Interviewer: How does a small helical binder grip a site where exposed loop backbone runs among greasy and charged side chains? Our target is an FCD domain-containing protein from Rhodobacterales.

Target sequence: MTDTAQTEQRPVPVHEQVHAELREMILLGHLAPGQPVTLQGLVELLGAGMTPVRESVRRLIAEGALEFQGNRRVCVPVMDAARFAELEFARLALEPRLAEEACHAMNAADIEALKAIDLKLDQAIESGDAAAYMAQNYRFHFALYGASGAQILLPMAESLWLRYGPLSRVICGKYGTLNMTDRHEEALSALRAGDAKAVAQAIRDDICEGFQIVRSTMNWPAEIAAPALAGSAGAQVAADEVN

Starting binder: MKEFLEKKLKEQQEKKIETKKEFDEAFNELVESGIWNAEKLKDLDDEEMEVLDKLADLMISYYKKVNQ

A model of the two together, with the target as the first chain:
Amino acid sequence: MTDTAQTEQRPVPVHEQVHAELREMILLGHLAPGQPVTLQGLVELLGAGMTPVRESVRRLIAEGALEFQGNRRVCVPVMDAARFAELEFARLALEPRLAEEACHAMNAADIEALKAIDLKLDQAIESGDAAAYMAQNYRFHFALYGASGAQILLPMAESLWLRYGPLSRVICGKYGTLNMTDRHEEALSALRAGDAKAVAQAIRDDICEGFQIVRSTMNWPAEIAAPALAGSAGAQVAADEVN
Amino acid sequence: MKEFLEKKLKEQQEKKIETKKEFDEAFNELVESGIWNAEKLKDLDDEEMEVLDKLADLMISYYKKVNQ
Repeated sequence: MTDTAQTEQRPVPVHEQVHAELREMILLGHLAPGQPVTLQGLVELLGAGMTPVRESVRRLIAEGALEFQGNRRVCVPVMDAARFAELEFARLALEPRLAEEACHAMNAADIEALKAIDLKLDQAIESGDAAAYMAQNYRFHFALYGASGAQILLPMAESLWLRYGPLSRVICGKYGTLNMTDRHEEALSALRAGDAKAVAQAIRDDICEGFQIVRSTMNWPAEIAAPALAGSAGAQVAADEVN
Repeated sequence: MKEFLEKKLKEQQEKKIETKKEFDEAFNELVESGIWNAEKLKDLDDEEMEVLDKLADLMISYYKKVNQ
């Protein structure tokens, strides 16, 4: 009776549709950290009533994907270097383990499905389509991780990506310039060889490279300057150089 | 500051963004400008905040346009 299973068989309720759309905007990096968003602006964008929009925003604030700024405004939280390092640590603690476990469960058809996703990622990079890049990169990782069968670690990794997405958008533009790659191909080669530790290492390297690109590109908030050198001097230098 | 924000708003309004690539370039340009930086935003008066809100809403409207 209910086993029509893999796909949604009837319309998603409006409040869940609104939530999924807003969550996807955040994941794909379409809201910049610190960029204010009014609740009315979201109502107009999503074509939905204020009640479902407000509910979705509250859920996303509880997840740490949005924060309240007052006066009916929210934003994707601004992240400093220390929080970014925590995010990197968390992803490195979870995702290589998920990839290692997935390797034991994947067959050749699964591996070729991952390759197809990676080809779409390549197309997004060639076209400079940052949203498609983020979507296909997310799909690659989570198609892989989904094969692990993990029921606790997988949602945790998905939550980390919700915080990572807004910062990672710059990577797409850098790939075209830096000719960076292809830890996904290393993962695919390792999967074909049945080498679970090599899969985990390819994922680890992919994460580190992505984080290094973002870290080197971002203009981090002043909290990083909190070292005790003469705090006013540090703030003065930052103000003088930012222009 | 109000003049700077109004200049940015006008510049974005005049870009006539039609493609995802154009949107991405404009989006990244604003991010790199530091316009969303909390340190710059903490001292804005109400008029300046209204201009910033309009700019942010414009970028959201461009997002919707290029993703239809």

Designer: It must pay for displacing water with close fit and well-placed polar partners. All structures and binding changes here are computed, not measured. Each round edits the incumbent, the best design so far.

Interviewer: The starting binder has no reliable placement, so its contacts are unknown. Do Phe27→Glu and Asn28→Tyr, in its second helix, leave predicted affinity intact?

Designer: No, it drops. The variant has no dependable pose either, so contacts cannot explain why.

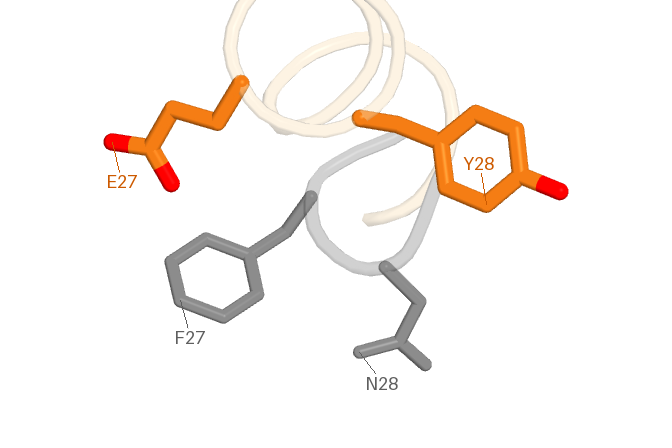
Phe27→Glu and Asn28→Tyr, with no target residue near enough to draw; close-ups show old side chains gray, new ones orange and target residues blue. Each close-up shows one of several predicted models, with close polar atoms joined by dashes; the text goes by what most predictions agree on, which may be fewer bonds.

Interviewer: What are Phe27→Leu and, in the fourth helix, Ala56→Gly likely to do to binding?

Designer: Likely enhance it, and both are carried forward. A credible pose emerges, with Leu27 against target His30, Ala32 and Arg169, and Gly56 grazing target Gln35 and Pro36. Smaller residues may allow a closer approach, though neither edit can take sole credit.

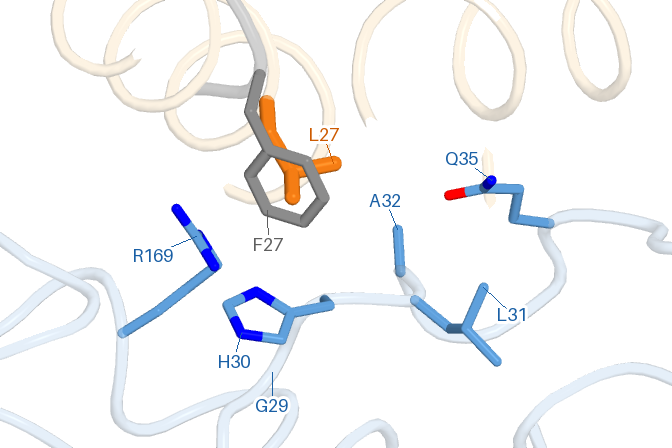
Phe27→Leu near target His30, Ala32 and Arg169.

Interviewer: Leu27→Asn changes that new contact. Is it predicted to be beneficial, detrimental or neutral?

Designer: Detrimental. Asn27 only brushes the patch, and binder Asn28 loses its hydrogen bond to target Arg169. A short amide probably covers this surface poorly.

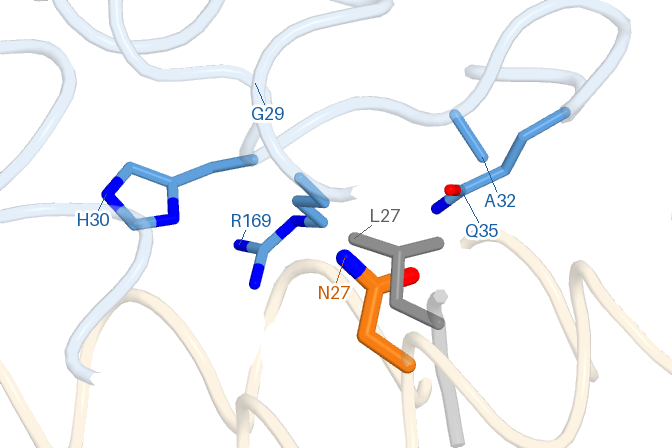
Leu27→Asn near target Gly29, His30, Ala32 and Arg169.

Interviewer: Tyr63, in the fourth helix, rests on target Met25, His30 and Leu45. Is modelled binding better or worse after Tyr63→Gly?

Designer: Worse, and the pose becomes uncertain. Glycine presumably leaves that largely nonpolar patch bare, and may also loosen the helix.

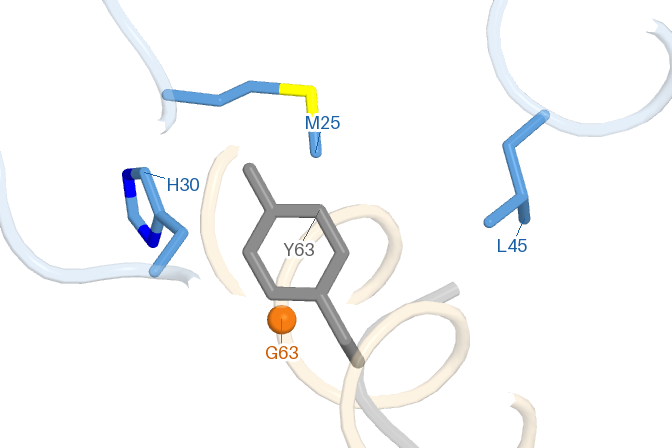
Tyr63→Gly beside target Met25, His30 and Leu45.

Interviewer: Val31, in the second helix, meets target Ala32, Val170 and Met218. Is Val31→Ala likely to gain or lose affinity?

Designer: Likely to lose it. No clear placement survives, perhaps because a lone methyl cannot span those hydrophobic neighbors.

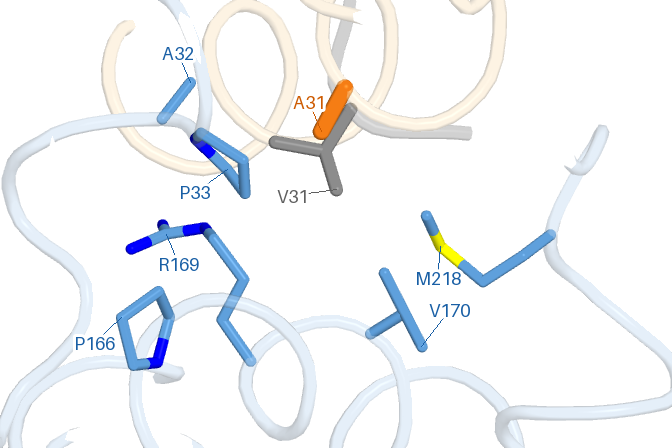
Val31→Ala, laid onto the incumbent's pose, near target Ala32, Val170 and Met218.

Interviewer: And after Val31→Trp, is the binder expected to hold on more or less avidly?

Designer: Less avidly, it seems. Trp31 reaches target Ala32, Pro33 and Val170, but binder Glu32 loses its contacts with target Thr217 and Asn219. Despite gains along the fourth helix, the position appears to prefer something of valine's size.

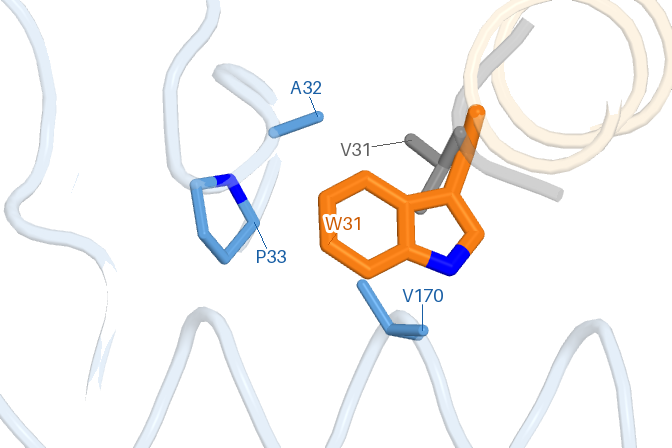
Val31→Trp against target Ala32, Pro33 and Val170.

Interviewer: Asn28 hydrogen-bonds to target Arg169, while Met59 skims target Gln35. Do Asn28→Gly and Met59→Tyr leave predicted affinity intact?

Designer: Yes, roughly, so the incumbent stays. Gly28 just grazes target Val170, and Tyr59 still skims Gln35. The hydrogen bond may be dispensable, or offset by binder Ile60 now touching target Leu45.

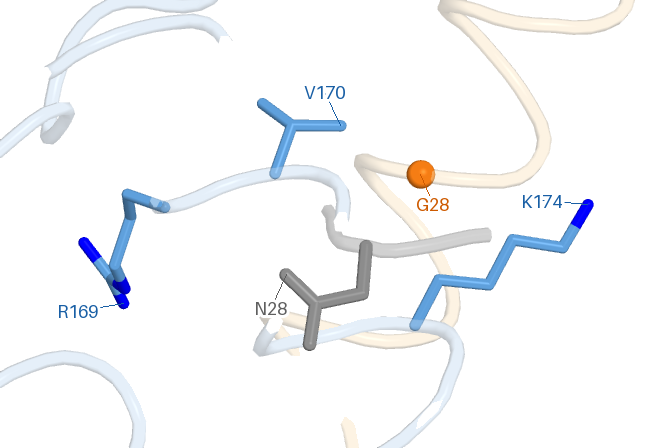
Asn28→Gly near target Arg169, Val170 and Lys174.

Interviewer: Trp36, in a binder loop, lies along target Ala32 through Pro36, and Tyr63 covers its usual patch. What are Trp36→Asn and Tyr63→Asp likely to do?

Designer: Likely diminish binding. Asn36 touches only target Pro33. Asp63 hydrogen-bonds to target His30 and still meets Leu45, but loses Met25. Giving up two broad rings probably costs buried surface, though their shares cannot be separated.

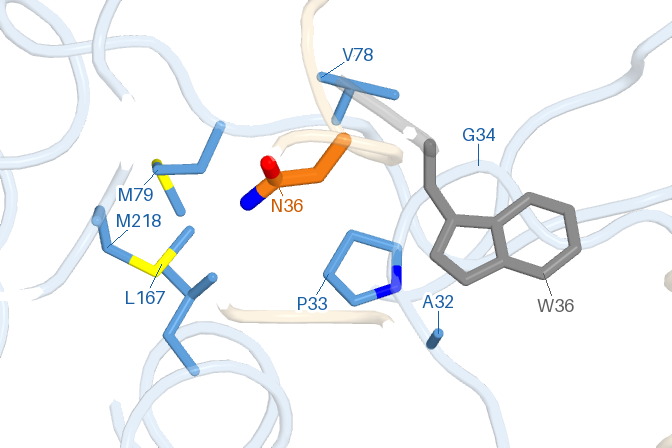
Trp36→Asn near target Ala32, Pro33 and Gly34.

Interviewer: Glu32, in the second helix, touches target Val170 and Thr217 and makes a backbone-to-backbone hydrogen bond with Asn219. Which predicted label fits Glu32→Asp: beneficial, detrimental or neutral?

Designer: Detrimental, and the placement turns doubtful. The charge is unchanged, so aspartate's shorter reach or weaker taste for helices may be responsible.

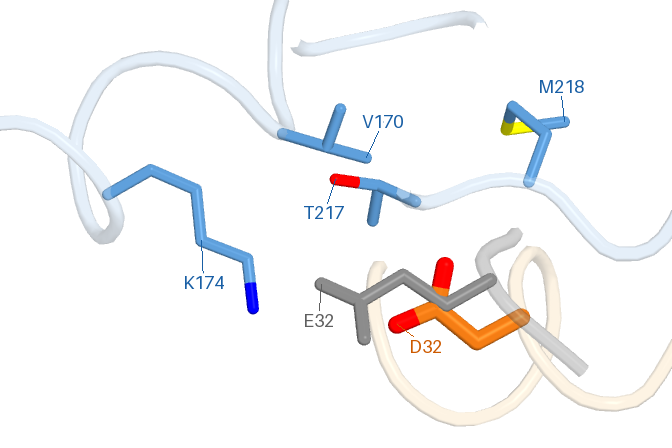
Glu32→Asp, laid onto the incumbent's pose, near target Val170, Lys174 and Thr217.

Interviewer: Asp24 forms a salt bridge with target Arg169, touches Ala130 and sits near the like-charged Asp129. Glu39 hardly reaches target Pro221 and Ala222. Would modelled binding be better or worse after Asp24→Tyr and Glu39→Thr?

Designer: Far worse, with no trustworthy pose. Losing the salt bridge is a plausible cause, but neither edit is tested alone.

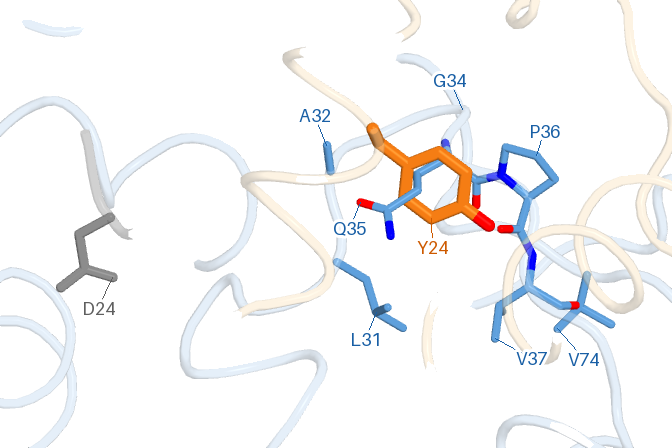
Asp24→Tyr, laid onto the incumbent's pose, with target Leu31, Ala32 and Gly34 through Val37.

Interviewer: Leu27 and Val31 both touch target Ala32, among their other partners. Are Leu27→His and Val31→Ile together likely to gain or lose affinity?

Designer: Likely to lose it. His27 meets target Leu31 and hydrogen-bonds to the Ala32 backbone, but leaves His30 and Arg169. Ile31 keeps target Ala32 and Val170 but not Met218. Binder Asn28 and Glu32 also lose hydrogen bonds, so the new bond probably cannot repay the disruption.

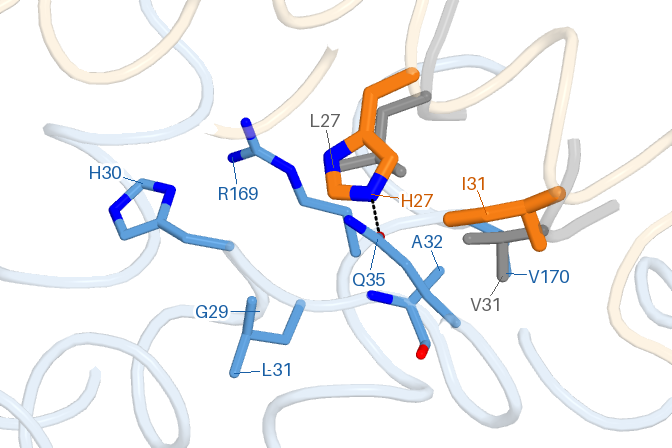
Leu27→His and Val31→Ile near target Leu31, Ala32, Arg169 and Val170.

Interviewer: Leu41, in the third helix, has no consistent target partner. After Leu41→Gln, is binding predicted to be more or less avid?

Designer: More avid, and this becomes the incumbent. Gln41 hydrogen-bonds to the backbone of target Gly34, which a leucine side chain cannot do, and that probably helps. Contacts shift elsewhere too: binder Asp57 gains a hydrogen bond to target Thr38 and Glu32 meets target Lys174, while Val31 leaves target Ala32 and Met218.

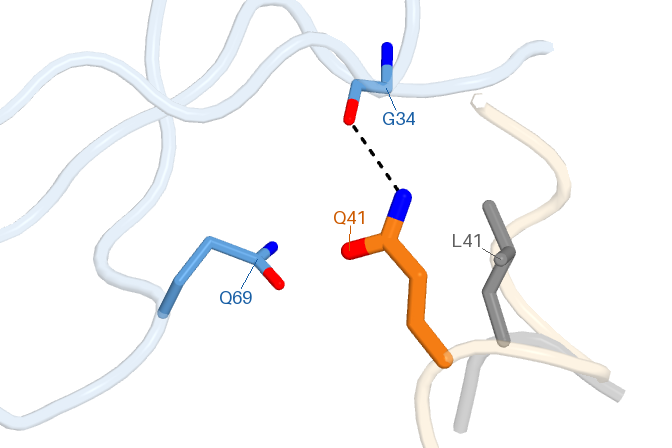
Leu41→Gln beside target Gly34 and Gln69.

Interviewer: Tyr63 now rests on target Met25 and His30. Does Tyr63→Phe leave predicted affinity intact?

Designer: Yes, it looks about the same, and tyrosine stays. Phe63 covers both residues plus target Leu45. Given the loss with glycine, the ring seems to matter more than the hydroxyl.

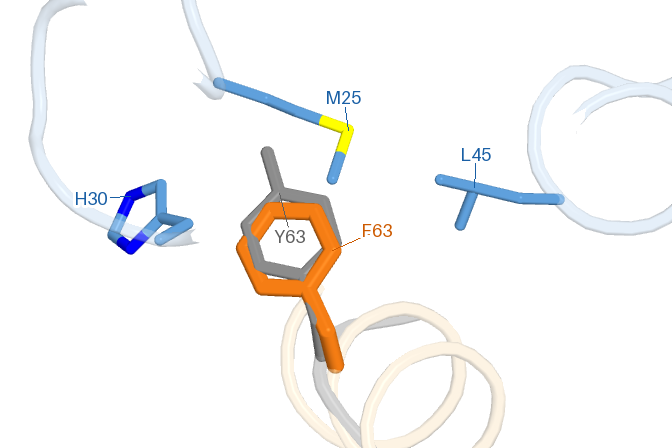
Tyr63→Phe against target Met25, His30 and Leu45.

Interviewer: Gly56 now hydrogen-bonds through its backbone to target Gln35. What is Gly56→Tyr likely to do to binding?

Designer: Likely diminish it greatly. The binder no longer settles convincingly. Where the main chain comes this close to the target, there is probably no room for a ring.

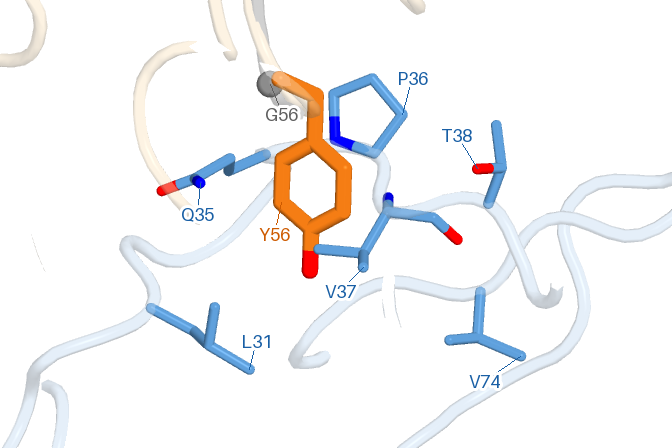
Gly56→Tyr, laid onto the incumbent's pose, near target Gln35, Pro36 and Val37.

Interviewer: Next door, Asp57 sits against target Thr38, hydrogen-bonding to its side chain and backbone. Is Asp57→Trp predicted to be beneficial, detrimental or neutral?

Designer: Strongly detrimental. Trp57 lies against target Gly41 and Glu44 instead, and binder Ile60 loses target Leu31. An indole presumably cannot replace a compact carboxylate that accepts hydrogen bonds from Thr38.

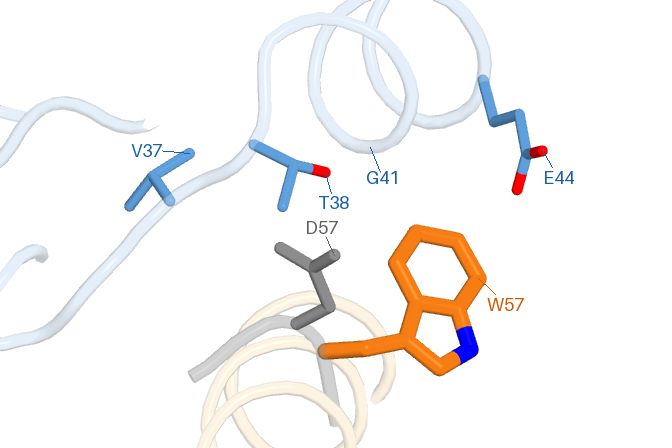
Asp57→Trp near target Thr38, Gly41 and Glu44.

Interviewer: In the current incumbent, Leu27 touches only target His30. Would modelled binding be better or worse after Leu27→Tyr?

Designer: Far better, and the edit is kept. Tyr27 lies against target His30, Ala32 and Arg169 and hydrogen-bonds to the Gly29 backbone. The ring probably supplies coverage while the hydroxyl anchors it, an option the original phenylalanine lacks.

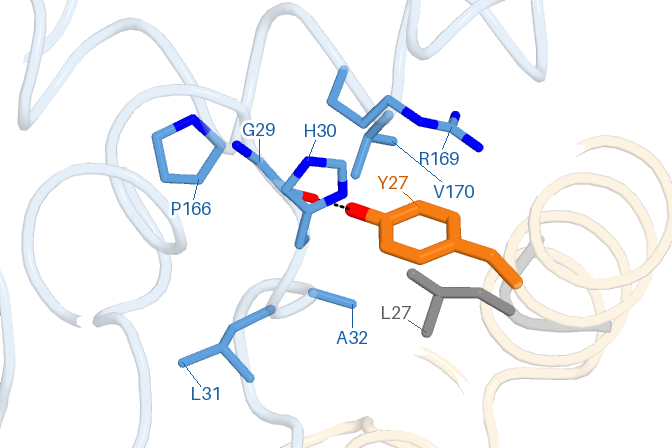
Leu27→Tyr among target Gly29, His30, Ala32 and Arg169.

Interviewer: With Tyr27 so placed and Asp57 still bonded to target Thr38, are Tyr27→Trp and Asp57→Gln likely to gain or lose affinity?

Designer: Likely to lose it. Trp27 bonds to the target's His30 backbone instead of Gly29, and touches Ala32, Arg169 and Val170. Gln57 still touches target Thr38 but bonds to the Pro36 backbone. Either redirected bond might be the poorer fit.

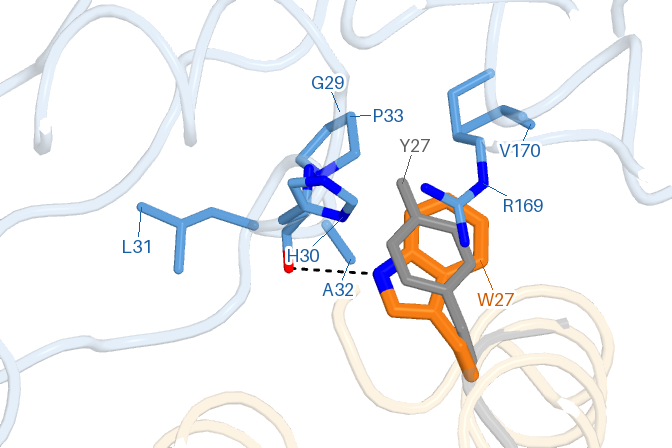
Tyr27→Trp near target His30, Ala32, Arg169 and Val170.

Interviewer: Which design comes out best overall?

Designer: The one carrying Phe27→Tyr, Leu41→Gln and Ala56→Gly. It has a confidently modelled interface and is predicted to bind far better than the start.

Final binder: MKEFLEKKLKEQQEKKIETKKEFDEAYNELVESGIWNAEKQKDLDDEEMEVLDKLGDLMISYYKKVNQ

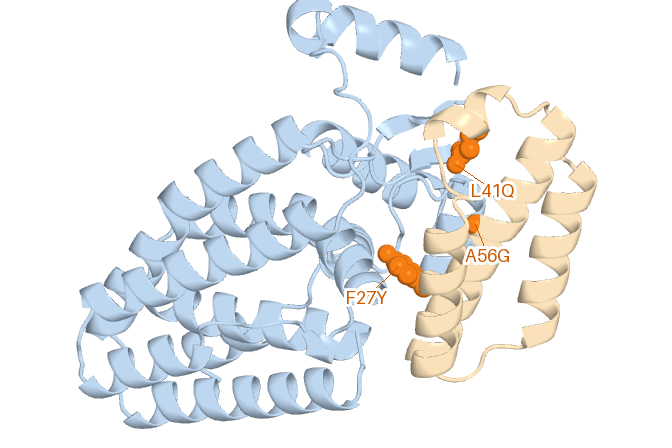
The final complex, with the target pale blue, the binder pale orange and side chains that differ from the start as orange spheres.

Interviewer: What does this target want from a binder?

Designer: The predictions favor hydrogen bonds to its exposed loop, supported by well-sized nonpolar contacts. That means binder Tyr27 reaching target Gly29, Gln41 reaching target Gly34 and Gln69, and Asp57 holding target Thr38, with Gly56 leaving room beside target Gln35. They also favor valine at binder position 31 against target Val170, glutamate at 32 by target Lys174, and a ring at 63 over target Met25 and His30.

Binder Trp36 along the loop and Asp24 paired with target Arg169 look worth keeping, though each is changed only alongside another edit. Binder Asp53 pairs with target Arg73, and Ile60 and Lys64 meet target Leu45, but these go untested. The predictions argue against bulky rings at binder positions 31, 56 and 57, a short amide at 27, and trimming the side chains at 31, 32 or 63.